# Designing a nanobody against P53 and DNA damage-regulated protein

The surface this nanobody covers on P53 and DNA damage-regulated protein from Anaeramoeba flamelloides combines largely hydrophobic strands, a loop bearing an aspartate and a phenylalanine, and neighbouring helices rich in polar side chains.

Target sequence: MDPKVKNYLCNIEQLAEEVLTEKQQIIDFDKKRQSNHESLAKLTKKKKLLENNRKIWLCLGDFFMKVESKKAVELIKTDQKQFDSEIKNLNTSIKKKSQEIFKLQGKANLVAGFNLKPIDQNITRPLKLDK

Starting binder sequence: EVQLVESGGGLVQPGGSLRLSCAASGGTIANAAIGWFRQAPGKEREFVAAILQSRGTIAYADSVKGRFTISADNSKNTAYLQMNSLKPEDTAVYYCAKQSGGRDPDWGQGTLVTVSS

Co-folded model of the target and the binder:
């Protein structure tokens, strides 16, 4: 195998693995975002709890902590902004890596001819998320 | 969807023992804090015990220290609360809680423990 073609194929494989990992990270962040959305909806409907600023148990710092309900709402809102940012950054990264994969595949085809298989579009396709 | 199912509650005399189980599905307990809370009638839900295996962390409320033991069995995806030397003030609905990806823990439906003569 031409050493240049071998290099292109190794780089494509590495980028494809990174894209799949980042897609899984988006799924994981989106699950957290959806869970927090439901929690926020429940908390904002408990008017007596919020008016009295009563404490509730939350997941905080890898464990459980009792936190005032108004503080809990603010923590969840802050989390949602962070999740949105992380998902946006990952989507941008996936787009850039997918473009690089297509460039490398084109270079490999020019050197080796037309015997190379195209990469699976499921790897490079944007991930659809539930709202 | 994470679901937690508590079992093992019941009526017991003071000084007796019970073992509570919290079976989890839809998510592993190996990398998340999981624990026990309780709520007596007319009172707020209070912390009893919790375990985070990945960090070797176990915590107990002062009121149960030395009497209760929390443990976990990853092969069954189940956490346990061994309750010894039970007192009438331990009477409550016991809830299992699991750390979620968000801020609100995943809660079980609860199991009633009554300690009475």
């Amino acid at each position: 195998m031409d050493p240049k073609v071998k290099n292109y194929l190794c780089n494509i494989e590495q980028l494809a693995e990174e894209v799949l990992t980042e897609k899984q990270q988006i799924i994981d962040f989106d699950k957290k975002r959806q869970s927090n959305h439901e929690s926020l909806a429940k908390l904002t409907k408990k008017k007596k709890l919020l008016e009295n600023n009563r404490k509730i148990w939350l997941c905080l710092g890898d464990f459980f902590m009792k936190v005032e309900s108004k503080k809990a709402v603010e923590l969840i809102k802050t989390d949602q902004k962070q999740f949105d940012s992380e998902i946006k950054n990952l989507n941008t990264s996936i787009k850039k890596k997918s473009q690089e994969i297509f460039k490398l595949q084109g270079k490999a085809n020019l050197v080796a001819g037309f015997n190379l298989k195209p990469i699976d579009q499921n790897i490079t396709r944007p991930l659809k998320l539930d709202k | 969807e994470v679901q937690l199912v508590e079992s093992g509650g019941g009526l017991v005399q003071p000084g007796g023992s019970l073992r509570l189980s919290c079976a989890a599905s839809g998510g592993t307990i190996a990398n998340a804090a999981i624990g026990w809370f309780r709520q007596a009638p007319g009172k707020e839900r209070e912390f009893v015990a919790a375990i985070l295996q990945s960090r070797g962390t176990i915590a107990y409320a002062d009121s149960v220290k030395g009497r209760f033991t929390i443990s976990a069995d990853n092969s069954k995806n189940t956490a346990y609360l061994q309750m010894n030397s039970l007192k009438p003030e331990d009477t409550a609905v016991y809830y299992c809680a699991k750390q979620s990806g968000g801020r609100d823990p995943d809660w079980g439906q609860g199991t009633l423990v009554t300690v009475s003569s």

All structures and binding effects here are computed predictions, with no experimental measurements behind them. Numbering is sequential along each chain and follows no antibody scheme. Every swap is made in the binder, and each variant is compared with the parent, the best design so far.

1. Should the I34->M variant be expected to bind worse than the parent? No, predicted binding is about the same, and the parent stays. Either side chain at this CDR1 position only grazes target F64, which probably explains why exchanging hydrophobic residues matters little.

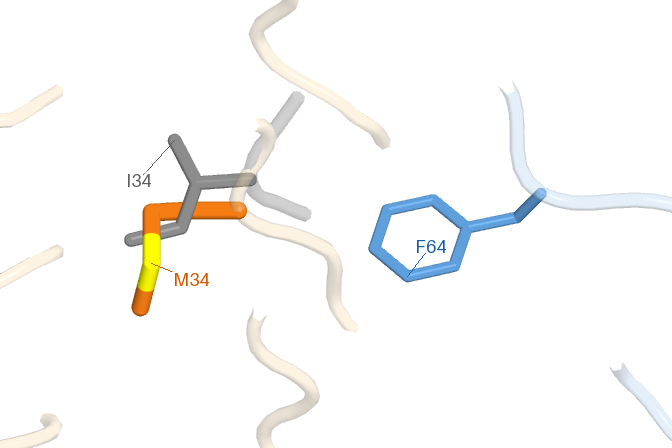
I34->M beside target F64, with the old side chain gray, the new one orange and target residues blue. Each close-up shows one of several predicted models, with close polar atoms joined by dashes; only those that persist from model to model count as bonds in the text.

2. True or false: D104->L in CDR3 weakens predicted binding? False, predicted binding strengthens, and this variant becomes the parent. Aspartate rests against target S39, while leucine also reaches K42 and L43. A nonpolar side chain plausibly suits that helix's leucine and the hydrocarbon stem of its lysine.

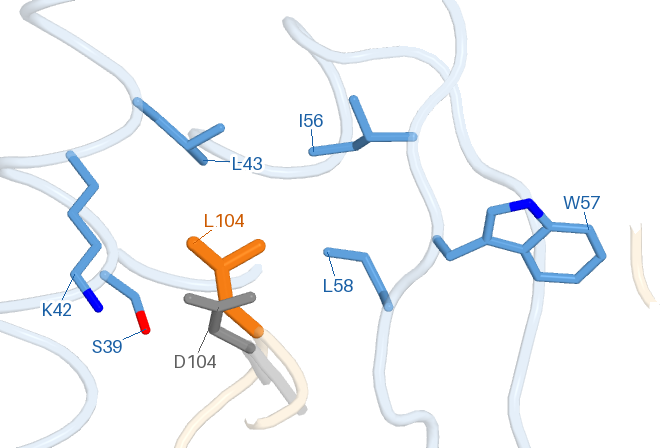
D104->L among target S39, K42, L43 and I56 to L58.

3. Does R55->Q in CDR2 raise predicted binding? It doesn't; binding is flat in the model, so R55 stays. Its salt bridge to target D62 becomes a hydrogen bond, and binder Q99 trades packing for a hydrogen bond to the same aspartate. Neutral polar contacts may compensate for the lost charge pair.

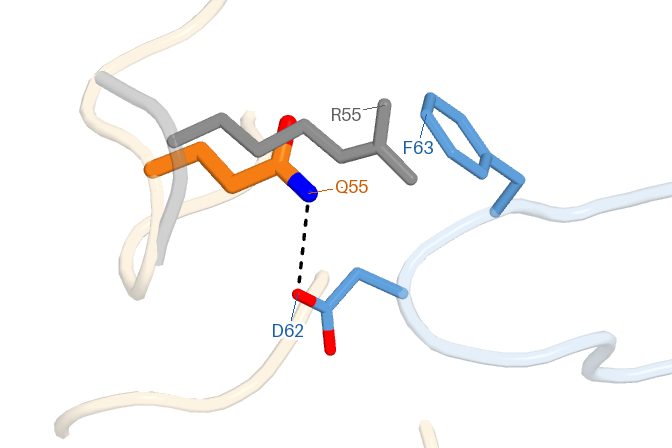
R55->Q beside target D62 and F63.

4. How does G101->W in CDR3 alter recognition of the target? Predicted recognition improves, and the swap is carried forward. Glycine only skims target K32 and S35, whereas tryptophan lies against D28, K31 and K32. Its broad ring probably covers the carbon portions of these charged helix residues.

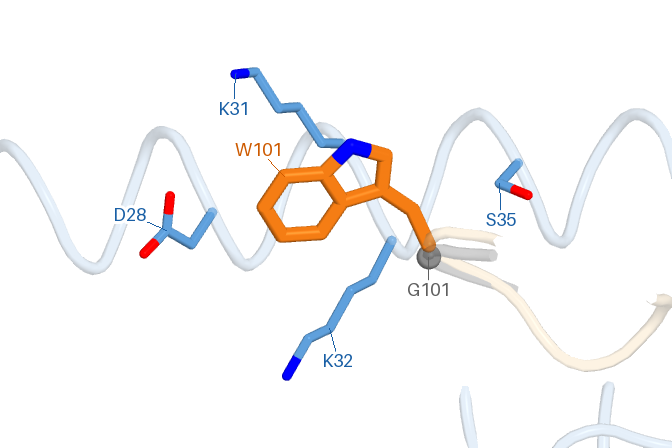
G101->W with target D28, K31, K32 and S35.

5. Is it true that A30->R in CDR1 with L52->R in CDR2 would leave binding unaffected? No, binding is predicted to rise, and both enter the parent. Position 30 makes no lasting target contact before or after. R52 keeps leucine's contact with target F63 and adds a hydrogen bond to the D62 backbone. Binder A33, A50 and A59 settle against F63, although some other contacts with D62 disappear. R52 looks the likelier contributor, but neither swap is tested alone.

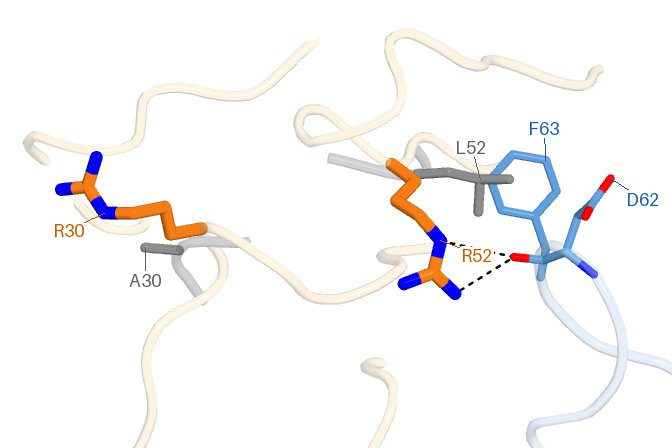
L52->R and A30->R, shown with target D62 and F63.

6. Is predicted binding better after R55->W, or not? It is worse, and the parent stands. Tryptophan leans on target D62 but gives up the salt bridge. Since glutamine is tolerated here in an earlier parent, the position seems to need a polar partner for D62, charged or otherwise.

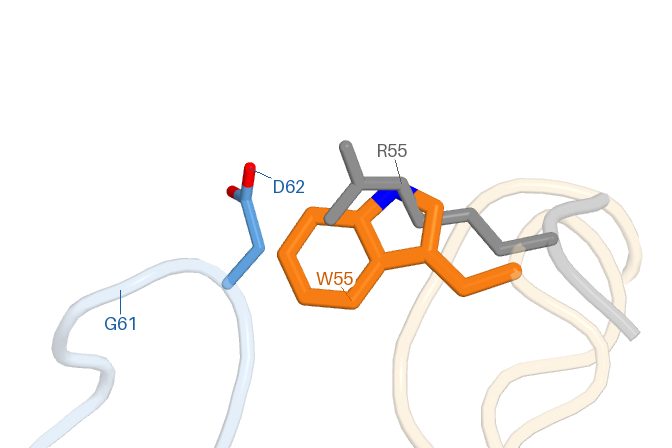
R55->W near target G61 and D62.

7. Should a variant combining R52->L and L104->A bind worse than the parent? Yes, it is predicted to be far worse and is dropped. No reliable bound arrangement emerges, so contacts cannot explain the result. The parent's R52 bond to the target D62 backbone and L104 packing against target S39 and L43 may both matter.

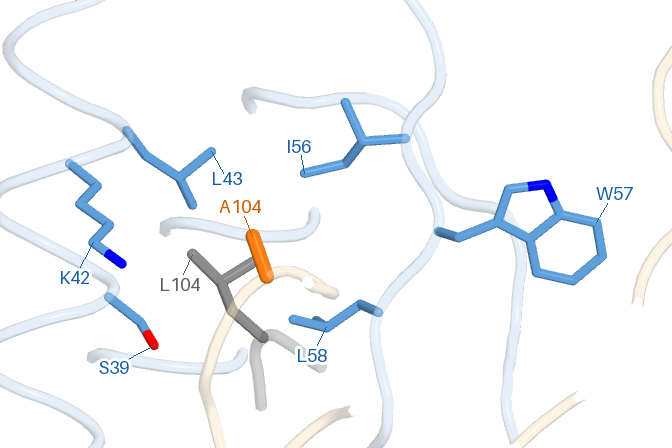
L104->A with target S39, K42, L43 and I56 to L58.

8. True or false: A33->Y in CDR1 makes a weaker binder? True, it is predicted to be weaker, so alanine stays. Tyrosine still touches target F63 and F64 and adds packing and a backbone hydrogen bond at D62. However, binder R52 loses its own bond to that backbone and its F63 contact, suggesting that the ring displaces a useful neighbour.

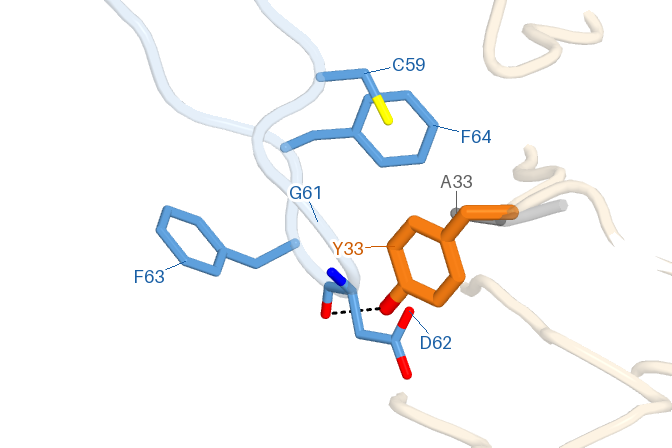
A33->Y among target C59 and G61 to F64.

9. Does I58->L in CDR2 together with L104->F raise predicted binding? It doesn't; it lowers it, and neither is kept. Binder position 58 still only brushes target F63. F104 retains target S39 and L43 and adds I56, L58 and I76, so the contacts do not explain the decline. The ring may fit awkwardly, though the paired swap leaves the cause open.

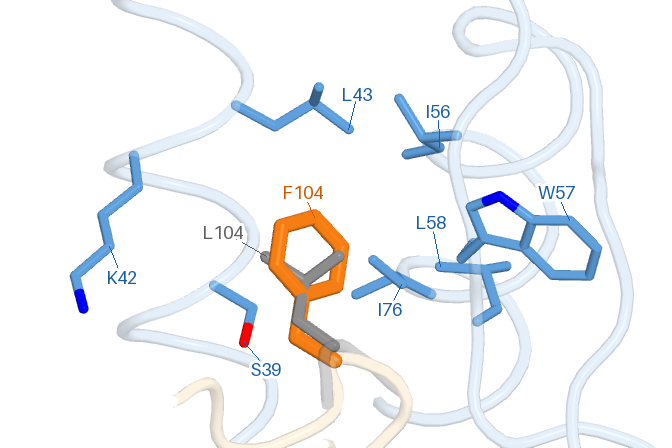
L104->F among target S39, L43, I56, L58 and I76.

10. How does I58->Q change the way the binder recognises the target? Predicted recognition is essentially unchanged, and the parent remains. Both residues sit at the fringe of target F63, so polarity here seems unimportant. Binder R52 loses its F63 contact without evident cost.

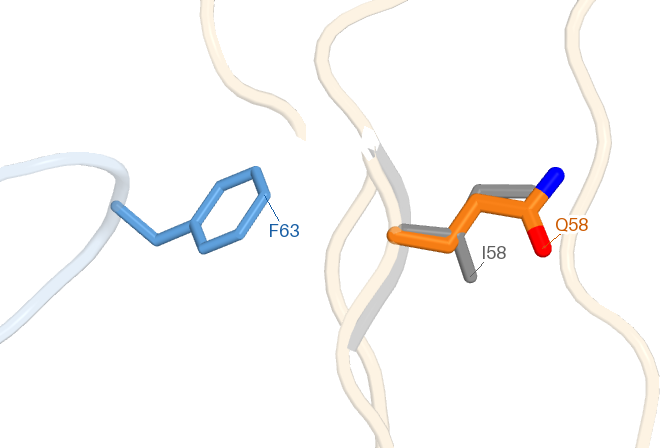
I58->Q beside target F63.

11. Would G35->N in CDR1 leave binding unaffected? No, predicted binding drops, and glycine is retained. Asparagine presses against target F64, which glycine scarcely reaches, but binder A33 and A50 lose that ring and A33 also loses target F63. The added side chain appears to disturb how the rings are seated.

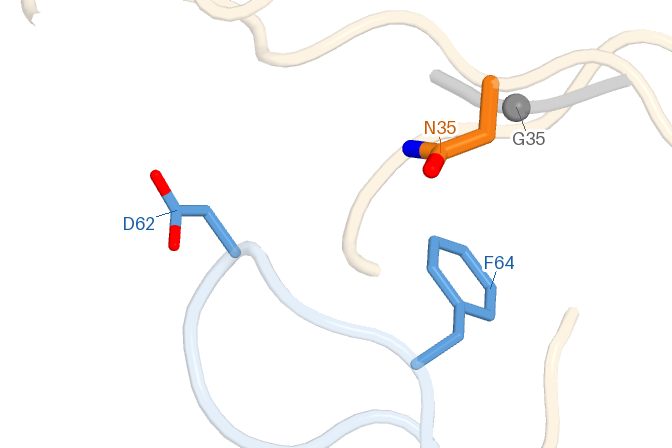
G35->N with target D62 and F64.

12. Is binding better after R103->E in CDR3, or not? It is predicted to be worse, so arginine stays. Glutamate preserves the main-chain hydrogen bonds to target N36 and C59 but loses the side-chain bond to the C59 backbone. It also replaces a salt bridge to target D79 with a nearby like charge, which probably repels.

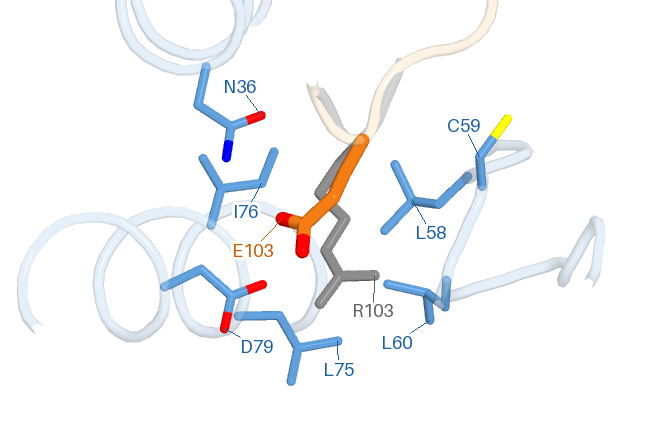
R103->E among target N36, C59, L60, I76 and D79.

13. Should R52->M with R103->P be expected to bind worse than the parent? Yes, the prediction is worse, and both are discarded. M52 touches target D62 but loses the backbone hydrogen bond and F63 packing. Proline keeps the main-chain pairing with target C59 while forfeiting the N36 bond, the side-chain bond to C59 and the D79 salt bridge. Either set of losses could be responsible.

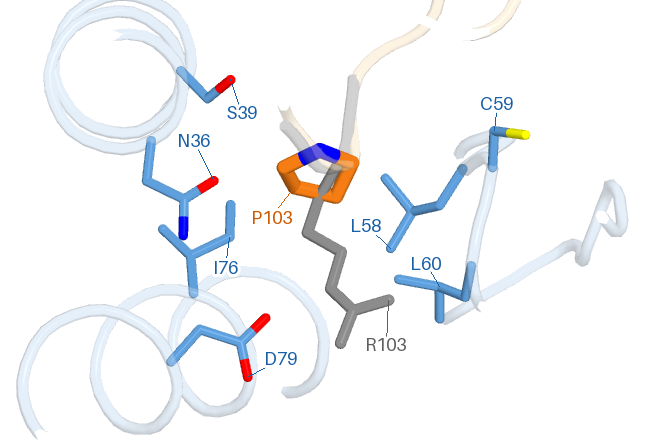
R103->P with target N36, L58, C59, I76 and D79.

14. True or false: A50->F in CDR2 weakens binding? True, modelled binding is weaker, and the parent stays. Phenylalanine touches target F63 and F64 as alanine does, but binder A33 and R52 lose F63, and R52 loses its bond to the target D62 backbone. Extra bulk seems to crowd out neighbouring contacts.

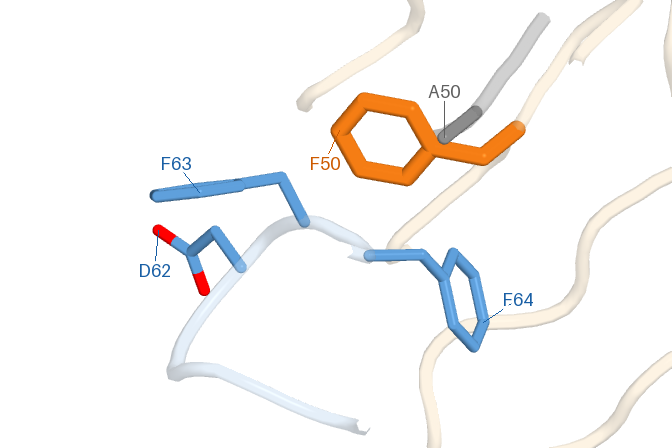
A50->F beside target D62, F63 and F64.

15. Does G102->H in CDR3 raise binding? It doesn't; predicted binding falls sharply, and glycine stays. Histidine touches target S35 and hydrogen-bonds to S39, but glycine's backbone bond to S35 disappears. Binder R103 also loses its bond to target N36 and its side-chain bond to C59. The loop probably needs glycine's small size or flexibility to lie close to the helix.

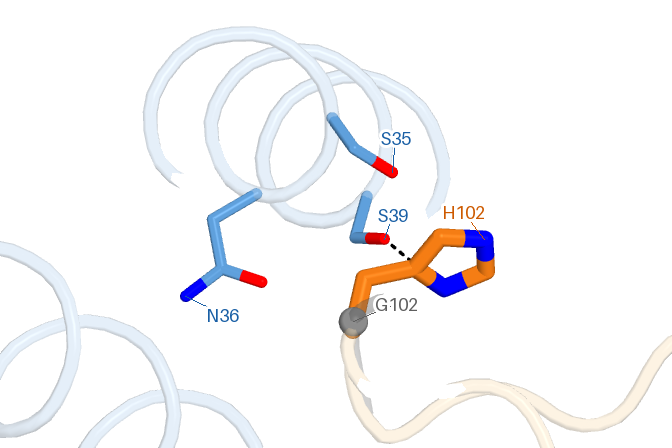
G102->H with target S35, N36 and S39.

16. How does P105->T in CDR3 alter recognition? Predicted recognition worsens greatly, so proline is retained. Proline nestles against target W57, L58, C59 and F64. Threonine keeps only F64 of that packing, though it hydrogen-bonds to the W57 backbone, and binder R45 loses its bond to W57. Proline's ring likely supplies both nonpolar fit and loop rigidity.

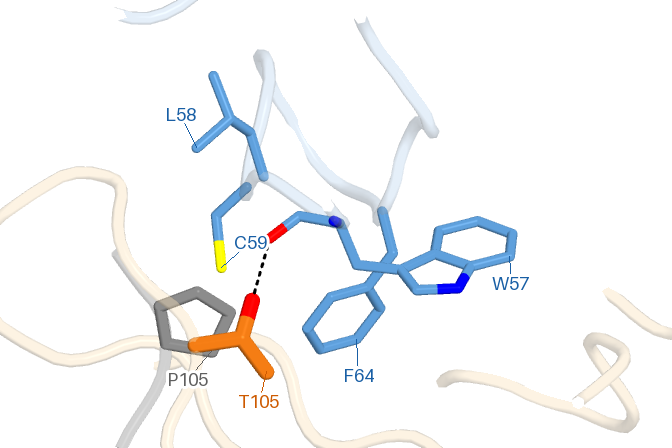
P105->T among target W57, L58, C59 and F64.

17. Is it true that W101->F with G102->K would leave binding unaffected? No, predicted binding drops steeply, and neither is adopted. The smaller ring touches target K32 and S35 but leaves D28 and K31. Lysine lacks glycine's bond to target S35, and binder R103 loses the same hydrogen bonds as with G102->H. That resemblance points toward position 102, although both swaps may contribute.

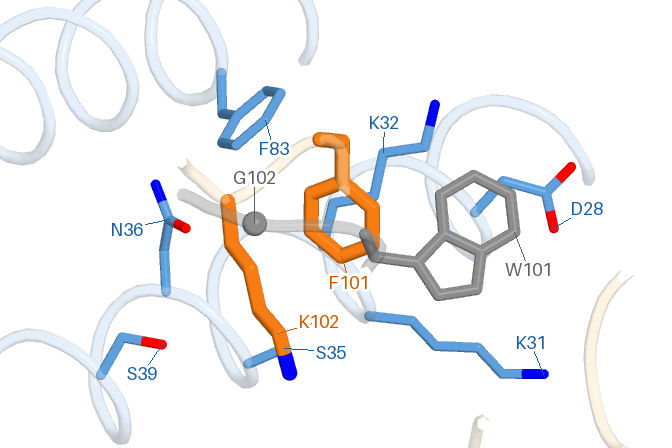
W101->F and G102->K with target D28, K31, K32, S35, N36 and S39.

18. Is binding better after I58->V with P105->V, or not? It is predicted to be far worse, and the parent stands. Binder position 58 remains marginal to target F63. V105 touches target W57, L58 and F64 but misses C59, while framework residues R45 and F47 lose their W57 contacts. Given the threonine result, losing proline is the likelier cause.

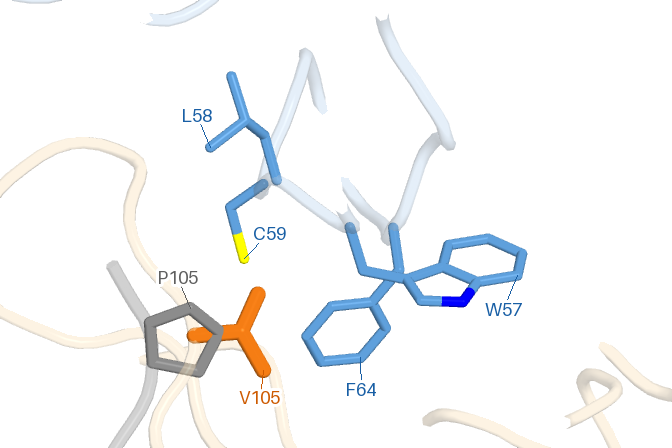
P105->V among target W57, L58, C59 and F64.

The best design overall is variant 5, which carries A30->R, L52->R, G101->W and D104->L. It is predicted to bind far better than the starting nanobody, with a confidently modelled interface.

Final binder sequence: EVQLVESGGGLVQPGGSLRLSCAASGGTIRNAAIGWFRQAPGKEREFVAAIRQSRGTIAYADSVKGRFTISADNSKNTAYLQMNSLKPEDTAVYYCAKQSWGRLPDWGQGTLVTVSS

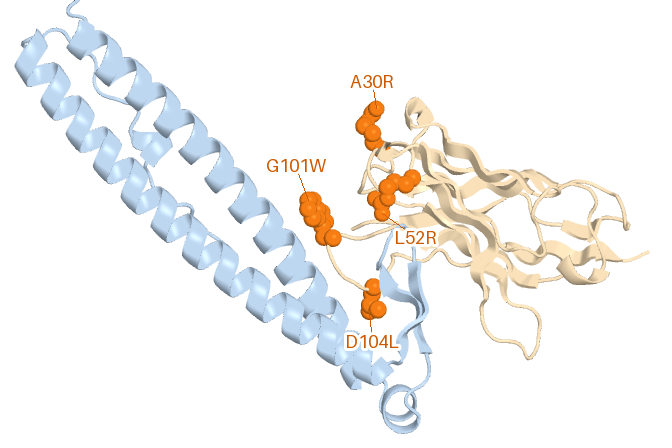
The whole final complex, with the target pale blue, the binder pale orange and side chains that differ from the start as orange spheres.

The predictions favor a CDR3 that spans the target's helices and strand. Binder W101 supplies a broad ring for target D28, K31 and K32, and G102 allows a close approach to target S35. Positively charged R103 bonds to target C59 and D79, L104 offers a medium-sized hydrophobic group to target S39 and L43, and P105 fits against target W57 and F64.

Around target F63 and F64, they favor small binder residues at 33, 35 and 50. Target D62 appears to want polar partners, with arginine or glutamine at 55 and, less certainly, arginine at 52. The binder's framework aromatics F37, F47 and W107 cover target W57 but are never varied, while binder positions 34 and 58 tolerate the single swaps tried.

The predictions argue most strongly against replacing G102 or P105. They also disfavor negative charge beside target D79 and extra bulk around the target's phenylalanines, where a larger side chain can cost its neighbours their contacts.